Client: Which surface of the target, the Flavobacterium chaperone modulator CbpM, does the binder cover?

Consultant: A mostly helical face, with a nonpolar strip bordered by polar side chains. Every structure and effect here is predicted, with no binding measurements behind it.

Client: The target sequence is: MENTELIIVEVFCAEYRVEPALIEELNEFGLIDFVQTNGQNYIHSDHLRQIEKIIQFHNELNINKEGIEVILDLLERINTANQHAKYLQDKLRLYE

The starting binder, a 66-residue minibinder, is: SKKKKRKKLLKKVLKKILIKDFGLSEEDAEEIADDFVDKFEDFFDPDDDEAFENFFQAFLLALLNQ

This is the structural model for those sequences.
Amino acid sequence: MENTELIIVEVFCAEYRVEPALIEELNEFGLIDFVQTNGQNYIHSDHLRQIEKIIQFHNELNINKEGIEVILDLLERINTANQHAKYLQDKLRLYE
Amino acid sequence: SKKKKRKKLLKKVLKKILIKDFGLSEEDAEEIADDFVDKFEDFFDPDDDEAFENFFQAFLLALLNQ
Repeated sequence: MENTELIIVEVFCAEYRVEPALIEELNEFGLIDFVQTNGQNYIHSDHLRQIEKIIQFHNELNINKEGIEVILDLLERINTANQHAKYLQDKLRLYE
Repeated sequence: SKKKKRKKLLKKVLKKILIKDFGLSEEDAEEIADDFVDKFEDFFDPDDDEAFENFFQAFLLALLNQ
């Protein structure tokens, strides 16, 4: 059974010293997904590493949300192409 | 110019990384490297070298830390 943890968005913002308006903007744009229950928004702990990268891109490298989306899209395309190459490579091993 | 030459060099570096370290075909690596530059130019000032280098740096950090 997976260990899952929900973090209140306000707690995340305080811990990571992130403006709440930025997190709300990123969620509205679609870069960050909240879990919503009982009128509160949560961040799933499985997404923390990705969210930390998004915040770093925005706050440390001055990349806007549109640019961050481009980076994440290109990364997914690379991962997909890489997985396909590994699949073909594994199939070729069956004939060695 | 020095600025245009640097952007072209960084694009070549990206393509090489995608082929050597991520196993992409020449075609896929070229397409992604071209699109990286095209997308930068769509969303940022094409002549802003600092913005391009920051964008490239962010992308590489994300790529190598996956």

How do they meet?

Consultant: The binder's three helices lay nonpolar side chains over target Phe57, Val70, Ile71, Leu74, Leu75 and Ile78, with polar links to target Arg77, Asn79 and Asn82.

Client: What is the net effect on binding of the binder mutations Leu24Lys, Glu31Asp, Lys39Ser and Gln66Lys?

Consultant: A large predicted loss, with no reliable bound structure. In the starting binder, which remains the running best, Leu24 rests on target Ala81 and Asn82, and Gln66 hydrogen-bonds to target Asn79. Lysines may suit neither spot, though four simultaneous mutations obscure the cause.

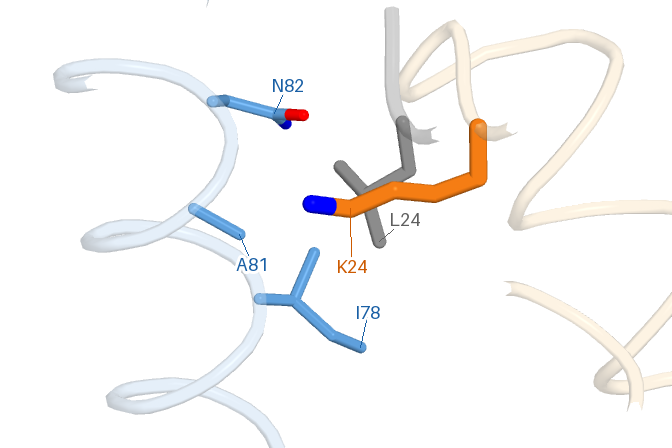
Leu24Lys beside target Ile78, Ala81 and Asn82, with the old side chain gray, the new one orange and target residues blue. In every panel, a dashed line is a polar contact in that particular model; the discussion ignores those that don't recur across predictions.

Client: Do Gly23Leu and Phe44Tyr do anything to binding?

Consultant: Yes, they strengthen it in the prediction, and both carry forward. Loop residue Phe44 lies against target Gly67, whereas Tyr44 leans on target Asn64 and hydrogen-bonds to its side chain and backbone. The added hydroxyl plausibly helps, although Leu23, which only grazes the target, may contribute.

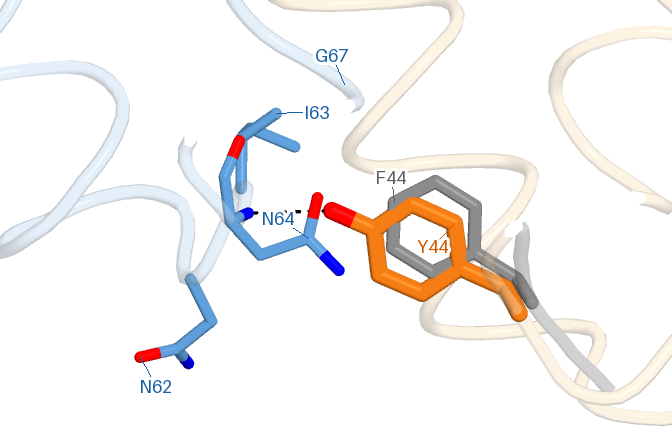
Phe44Tyr near target Asn64 and Gly67.

Client: Compared with the running best, does the Ile32Ser, Asp35Asn and Leu63Lys version bind better?

Consultant: No, predicted binding declines sharply, and the complex becomes uncertain. Ile32 and Leu63 both cover target Ile78, while Asp35 forms a salt bridge with target Arg77. Losing nonpolar cover and the bridge's negative charge together probably costs too much.

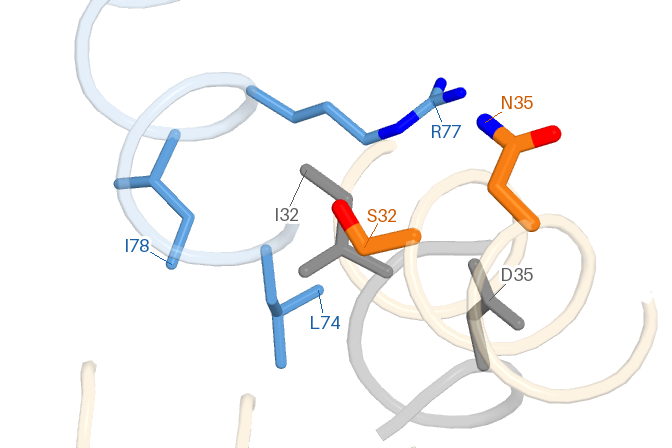
Ile32Ser and Asp35Asn facing target Leu74, Arg77 and Ile78.

Client: Does the Asp35Gly, Phe36Leu, Phe43Tyr and Leu63Arg variant retain, exceed or fall short of the running best's binding?

Consultant: It is expected to fall far short, and no dependable arrangement emerges. Phe36 and Phe43 normally meet target Leu74 and Val70, respectively. My suspicion falls more on glycine, which removes the salt bridge and can loosen a helix, and on arginine, which puts charge beside target Leu75 and Ile78.

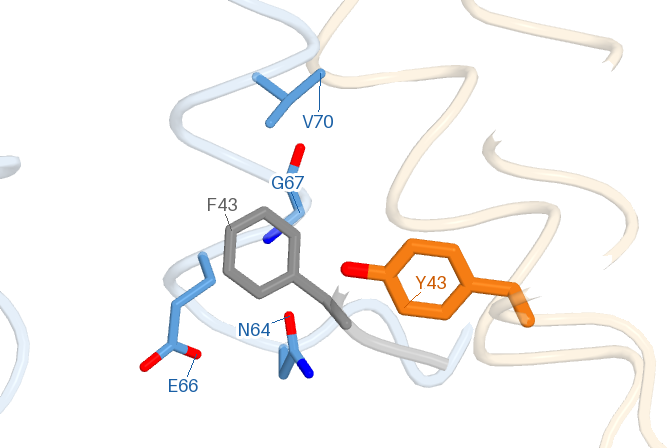
Phe43Tyr, overlaid on the earlier design's pose, near target Glu66 and Val70.

Client: What is the net effect of Lys3Met, Phe43Leu and Asn65Ser?

Consultant: A computed gain, making this the running best. Leu43, on the second helix, keeps phenylalanine's contact with target Glu66 but gives up Val70. Position 3 has no stable contact either way, and position 65 still just brushes target Lys53. These contacts don't explain the improvement.

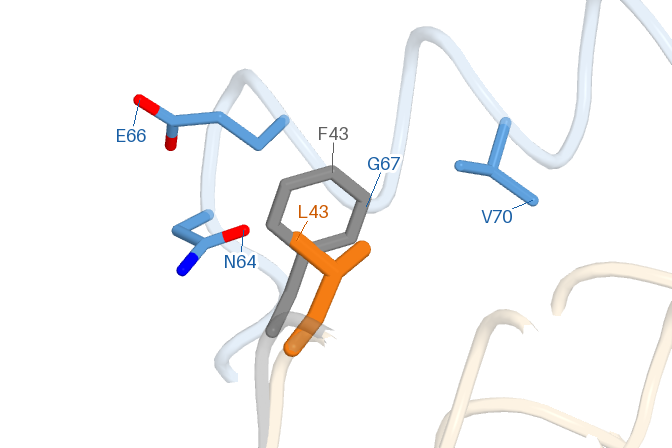
Phe43Leu beside target Glu66 and Val70.

Client: Do Ile32Glu, Asn54Leu and Ala58Val affect binding at all?

Consultant: Yes, they are predicted to weaken it greatly, leaving no convincing complex. Glutamate brings charge to where Ile32 meets target Ile78, and leucine lacks the amide that lets Asn54 hydrogen-bond to the backbone of target Leu61. Valine may also crowd target Phe57, which Ala58 sits against.

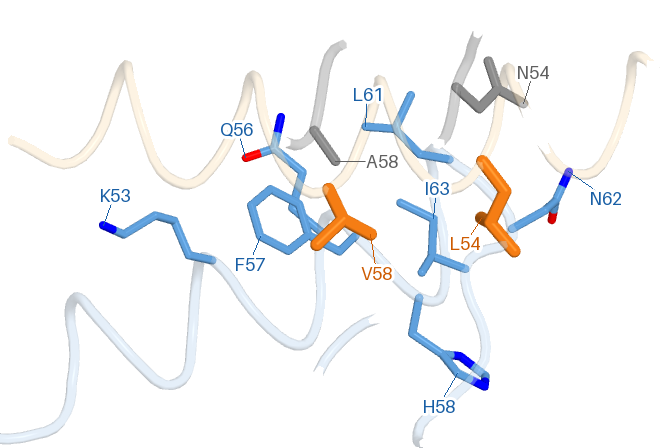
Ala58Val and Asn54Leu, superimposed on the earlier pose, by target Phe57 and Leu61.

Client: Is binding improved with Phe22Met, Phe36Ile, Lys39Glu and Leu43Gly?

Consultant: No, modelled binding drops steeply, and the binder's placement is unresolved. Phe22, on the first helix, lies across target Ile78 and Asn82, and flexible methionine may replace its ring poorly. The other mutations disturb residues facing target Leu74, Val70 and Glu66, so the blame could be shared.

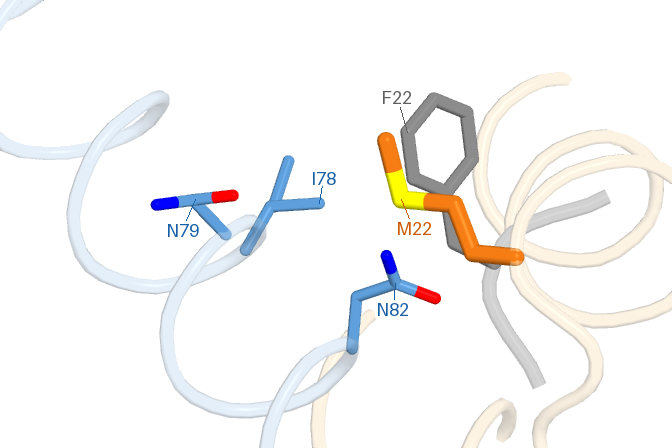
Phe22Met next to target Ile78 and Asn82.

Client: Does the Leu43Phe, Phe59Met and Leu63Tyr variant match, exceed or trail the running best?

Consultant: It trails far behind in predicted binding, without a trustworthy docked structure. Phe43 merely restores the starting residue, which points toward the third helix. There Phe59 spans target Ile71, Leu74, Leu75 and Ile78, with Leu63 alongside. Methionine may fit differently, or tyrosine may be too bulky.

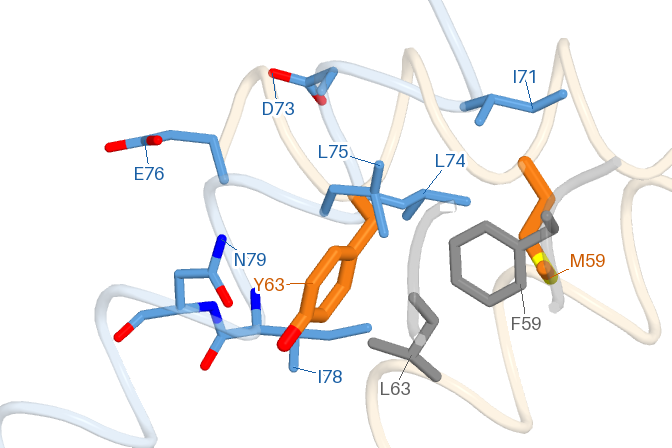
Phe59Met and Leu63Tyr, placed on the earlier pose, opposite target Ile71, Leu74, Leu75 and Ile78.

Client: What is the net result of Phe22Asn, Glu31Gln and Ala62Trp?

Consultant: A heavy predicted loss, with no clear binding mode. Asparagine takes the nonpolar ring off target Ile78, and tryptophan probably overfills the space where Ala62 meets target Phe57 and Leu75. Glu31 hardly reaches target Arg77, making it a weaker suspect.

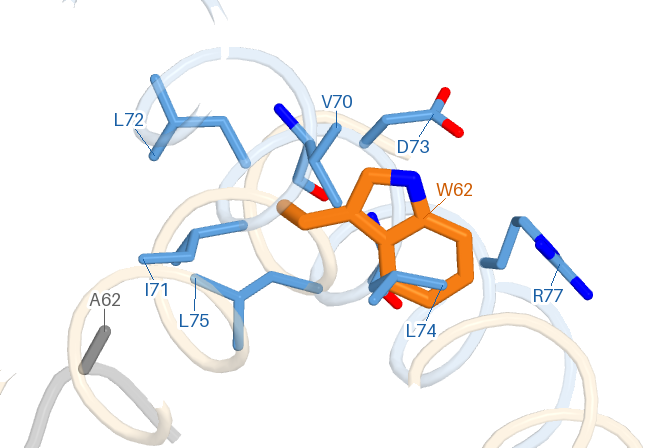
Ala62Trp, overlaid on the earlier pose, near target Ile71, Leu74 and Leu75.

Client: Do Phe22Gly and Leu23Gln change binding?

Consultant: Yes, they weaken it greatly in the model. Gly22 keeps the backbone hydrogen bond to target Asn82 but loses the ring's packing on that residue and Ile78. Farther away, Tyr44 loses its bond to the backbone of target Asn64. Since Leu23 only skims the target, the missing ring is the likelier cause.

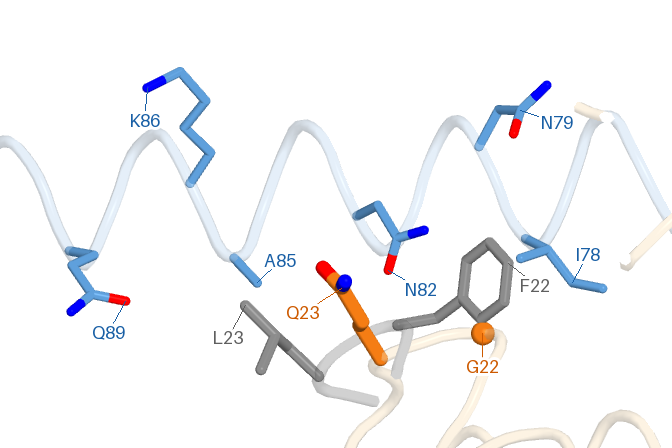
Phe22Gly and Leu23Gln along target Ile78, Asn82, Ala85 and Lys86.

Client: Does the Glu31Gln, Ile32Leu, Phe55Tyr and Ala62Val version improve on the running best?

Consultant: No, computed binding is much worse. Phe55 reaches target Ile63, Gly67, Val70 and Ile71, but Tyr55 keeps only Ile71, perhaps because its hydroxyl fits this nonpolar patch badly. Leu32 also shifts from target Ile78 to Arg77, while Val62 keeps alanine's partners.

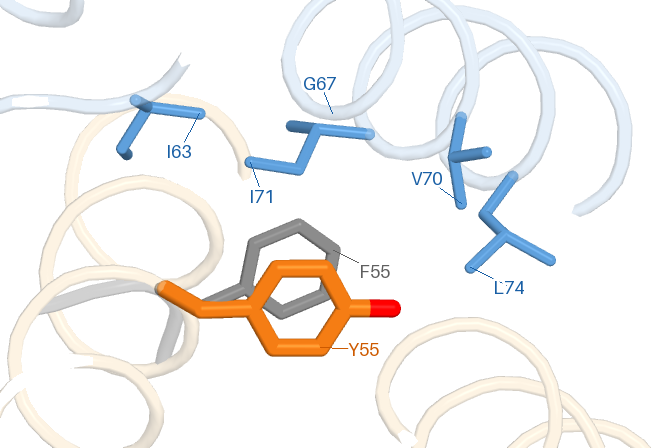
Phe55Tyr among target Ile63, Gly67, Val70 and Ile71.

Client: With Leu18Val, Glu31Asp, Lys39Arg and Leu63Asp, is binding retained, exceeded or reduced?

Consultant: Greatly reduced, the prediction says. Arg39 gains a salt bridge to target Asp73, but the shorter Val18 and charged Asp63 both let go of target Ile78, and Asp63 scarcely meets Leu75. Phe22's backbone hydrogen bond disappears too. A new charge pair apparently cannot offset those losses.

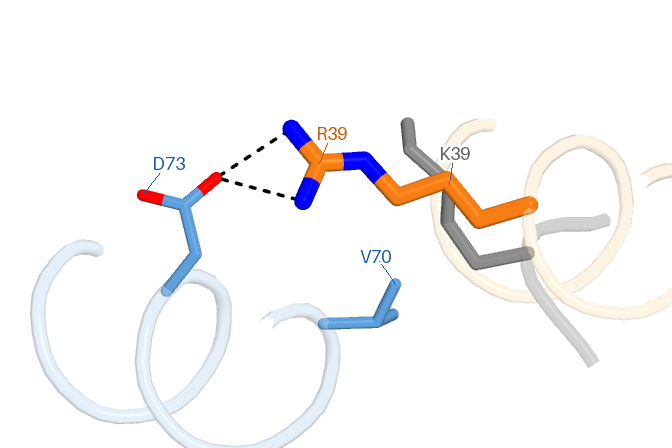
Lys39Arg beside target Val70 and Asp73.

Client: What is the net effect of Ile32Phe and Phe55Leu?

Consultant: A large loss in expected binding. Phe32 keeps target Ile78 and adds Arg77, while Leu55 holds target Ile63 and Gly67 but misses Val70 and Ile71. Asn54 also stops leaning on target Leu61. Leucine may be too small here, though the bulkier Phe32 could also be responsible.

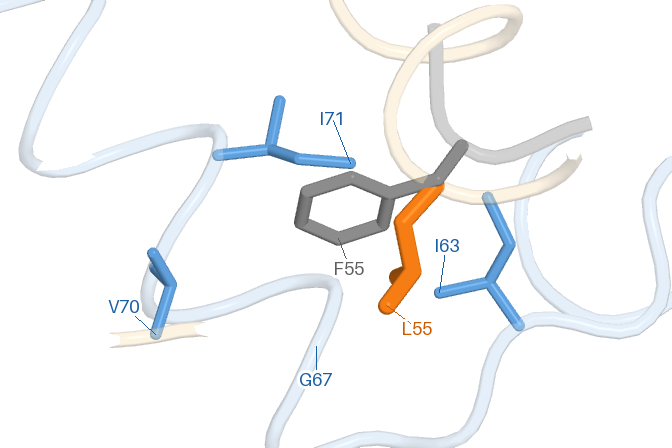
Phe55Leu facing target Ile63, Gly67, Val70 and Ile71.

Client: Do Phe22Ala, Leu43Lys and Phe55Gln make any difference?

Consultant: Yes, predicted binding is far weaker, and no bound orientation is credible. Alanine removes the ring over target Ile78, and glutamine puts a polar group by target Ile71. Lys43 could in principle pair with target Glu66, but nothing shows that it does.

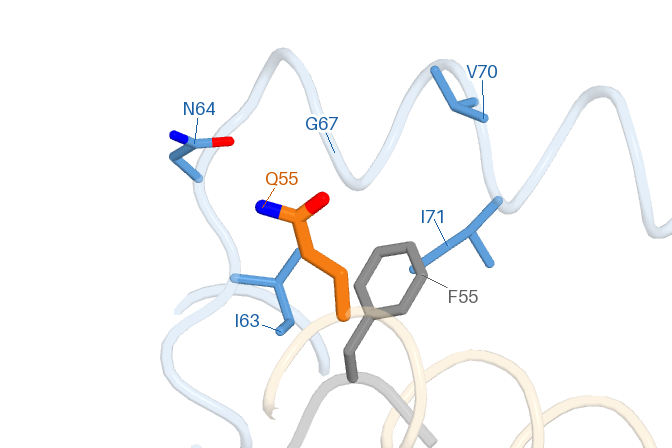
Phe55Gln near target Ile63, Val70 and Ile71.

Client: Has binding improved in the Phe22Tyr, Glu31Trp, Asn54Glu and Ala58Leu version?

Consultant: No, it is computed to decline severely, with the complex left in doubt. Glutamate cannot donate a hydrogen bond to the backbone of target Leu61 as Asn54 can, and Leu58 may crowd target Phe57. With other mutations alongside, Tyr22 cannot be judged separately.

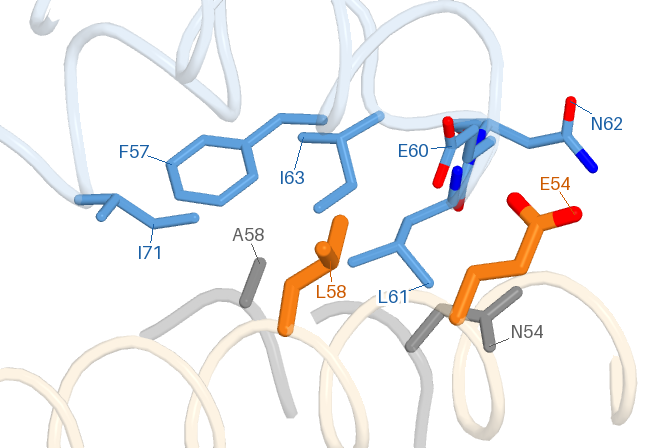
Ala58Leu and Asn54Glu, set on the earlier pose, beside target Phe57 and Leu61.

Client: Does the Phe36Leu, Lys39Ser, Leu61Ile and Leu63Ile variant retain, exceed or fall short of the running best's binding?

Consultant: It exceeds it in the prediction, and all four carry forward. Binder position 61 gains a contact with target Phe57, while Leu36 and Ser39 still meet target Leu74 and Val70. Binder Ile63 keeps target Leu75 but releases Ile78. Phe59 and Ala62 leave target Leu75 as Gln66 reaches it, and Ser65 now hydrogen-bonds to target Lys53.

A reseated third helix may explain the gain. Leu36 and Ser39 also appear in designs that fare badly, so they are probably not the culprits there.

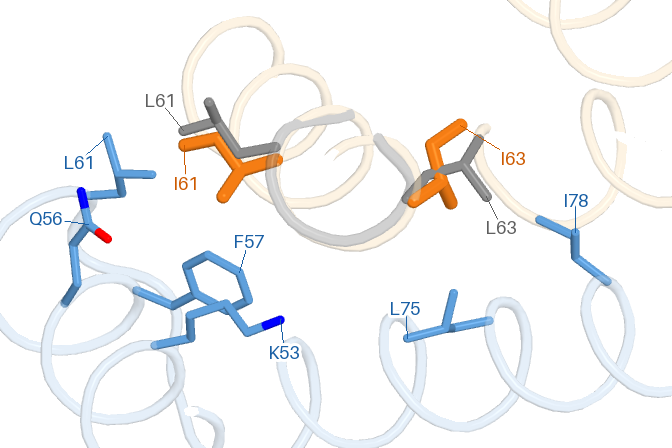
Leu63Ile and Leu61Ile near target Lys53, Phe57, Leu75 and Ile78.

Client: What is the net effect of Asp21Phe and Phe59Leu?

Consultant: Essentially none on predicted binding, so the running best stands. Position 21 stays off the target. Leu59 keeps target Ile71 and Leu74 but loses Ile78, while Leu24, Tyr44 and Ala58 pick up contacts that may compensate. An aromatic ring seems optional at 59.

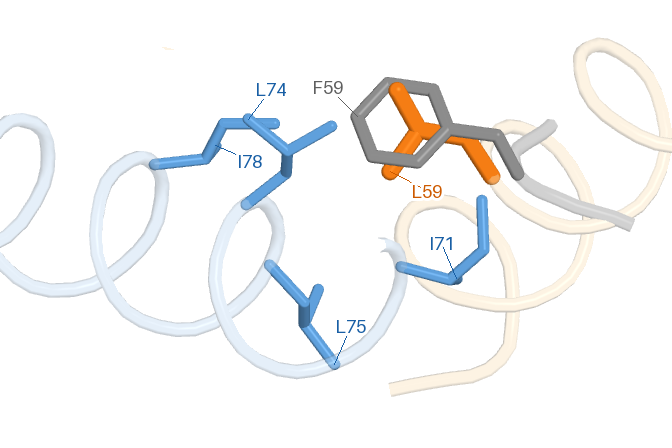
Phe59Leu opposite target Ile71, Leu74 and Ile78.

Client: Do Leu24Met and Ala58Ile do anything to binding?

Consultant: Yes, modelled binding weakens drastically, and the binder has no well-defined position. Leu24 rests on target Ile78 and Ala81, and methionine preserves its nonpolar character. I therefore suspect the branched Ile58 more, since it needs extra room against target Phe57.

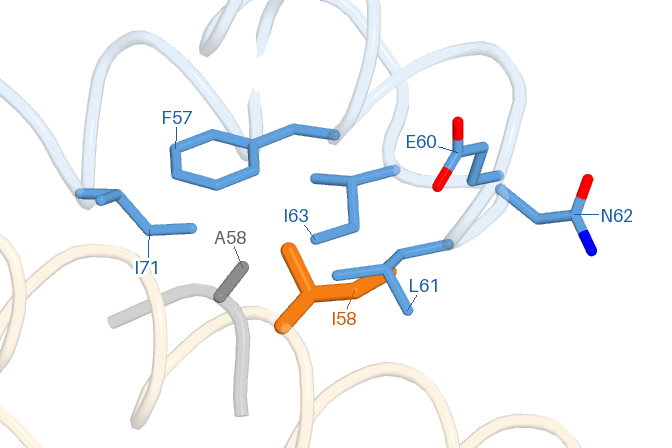
Ala58Ile, superimposed on the earlier pose, by target Phe57, Leu61 and Ile63.

Client: Compared with the running best, do Glu31Arg, Leu43Val and Ala58Gly improve binding?

Consultant: No, predicted binding falls a long way. Val43 still meets target Glu66, and Arg31 makes no lasting contact. Gly58 only brushes target Phe57, and binder Ile61 and Ala62 lose that residue too. Alanine's methyl may be just enough to fill the gap and steady the helix.

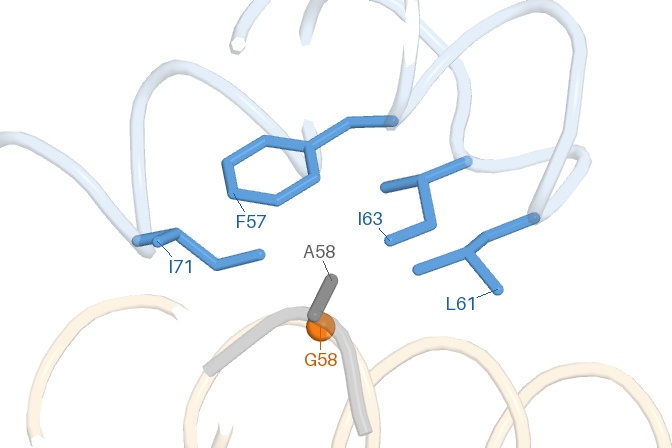
Ala58Gly near target Phe57, Leu61, Ile63 and Ile71.

Client: Which design is best overall?

Consultant: The one carrying Lys3Met, Gly23Leu, Phe36Leu, Lys39Ser, Phe43Leu, Phe44Tyr, Leu61Ile, Leu63Ile and Asn65Ser. Its interface is confidently modelled, and it is predicted to bind far better than the start.

Its sequence is: SKMKKRKKLLKKVLKKILIKDFLLSEEDAEEIADDLVDSFEDLYDPDDDEAFENFFQAFLIAILSQ

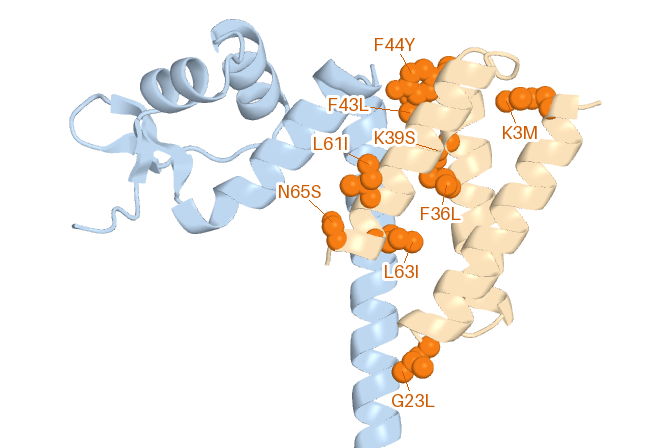
The whole final complex, with the target pale blue, the binder pale orange and side chains that differ from the start as orange spheres.

Client: So what does this target want from a binder?

Consultant: The predictions favor closely fitted nonpolar cover. Binder Leu18, Phe22, Leu24 and Ile32 gather around target Ile78, and Phe55 sits on target Gly67 and Ile71. Leucine or phenylalanine serves at 36 and 59 against target Leu74, and isoleucine or leucine at 63 against target Leu75. Target Phe57 is best met by small Ala58 and Ala62, with Ile61 beside them.

At the edges, they favor polar partners: Tyr44 for target Asn64, Asp35 for Arg77, Asn54 for the Leu61 backbone, Ser65 for Lys53 and Gln66 for Asn79.

They argue against charge at binder positions 32 and 63, against replacing Phe22 or Phe55, and against enlarging or removing the side chain at 58. Since every design combines mutations, each preference remains an inference.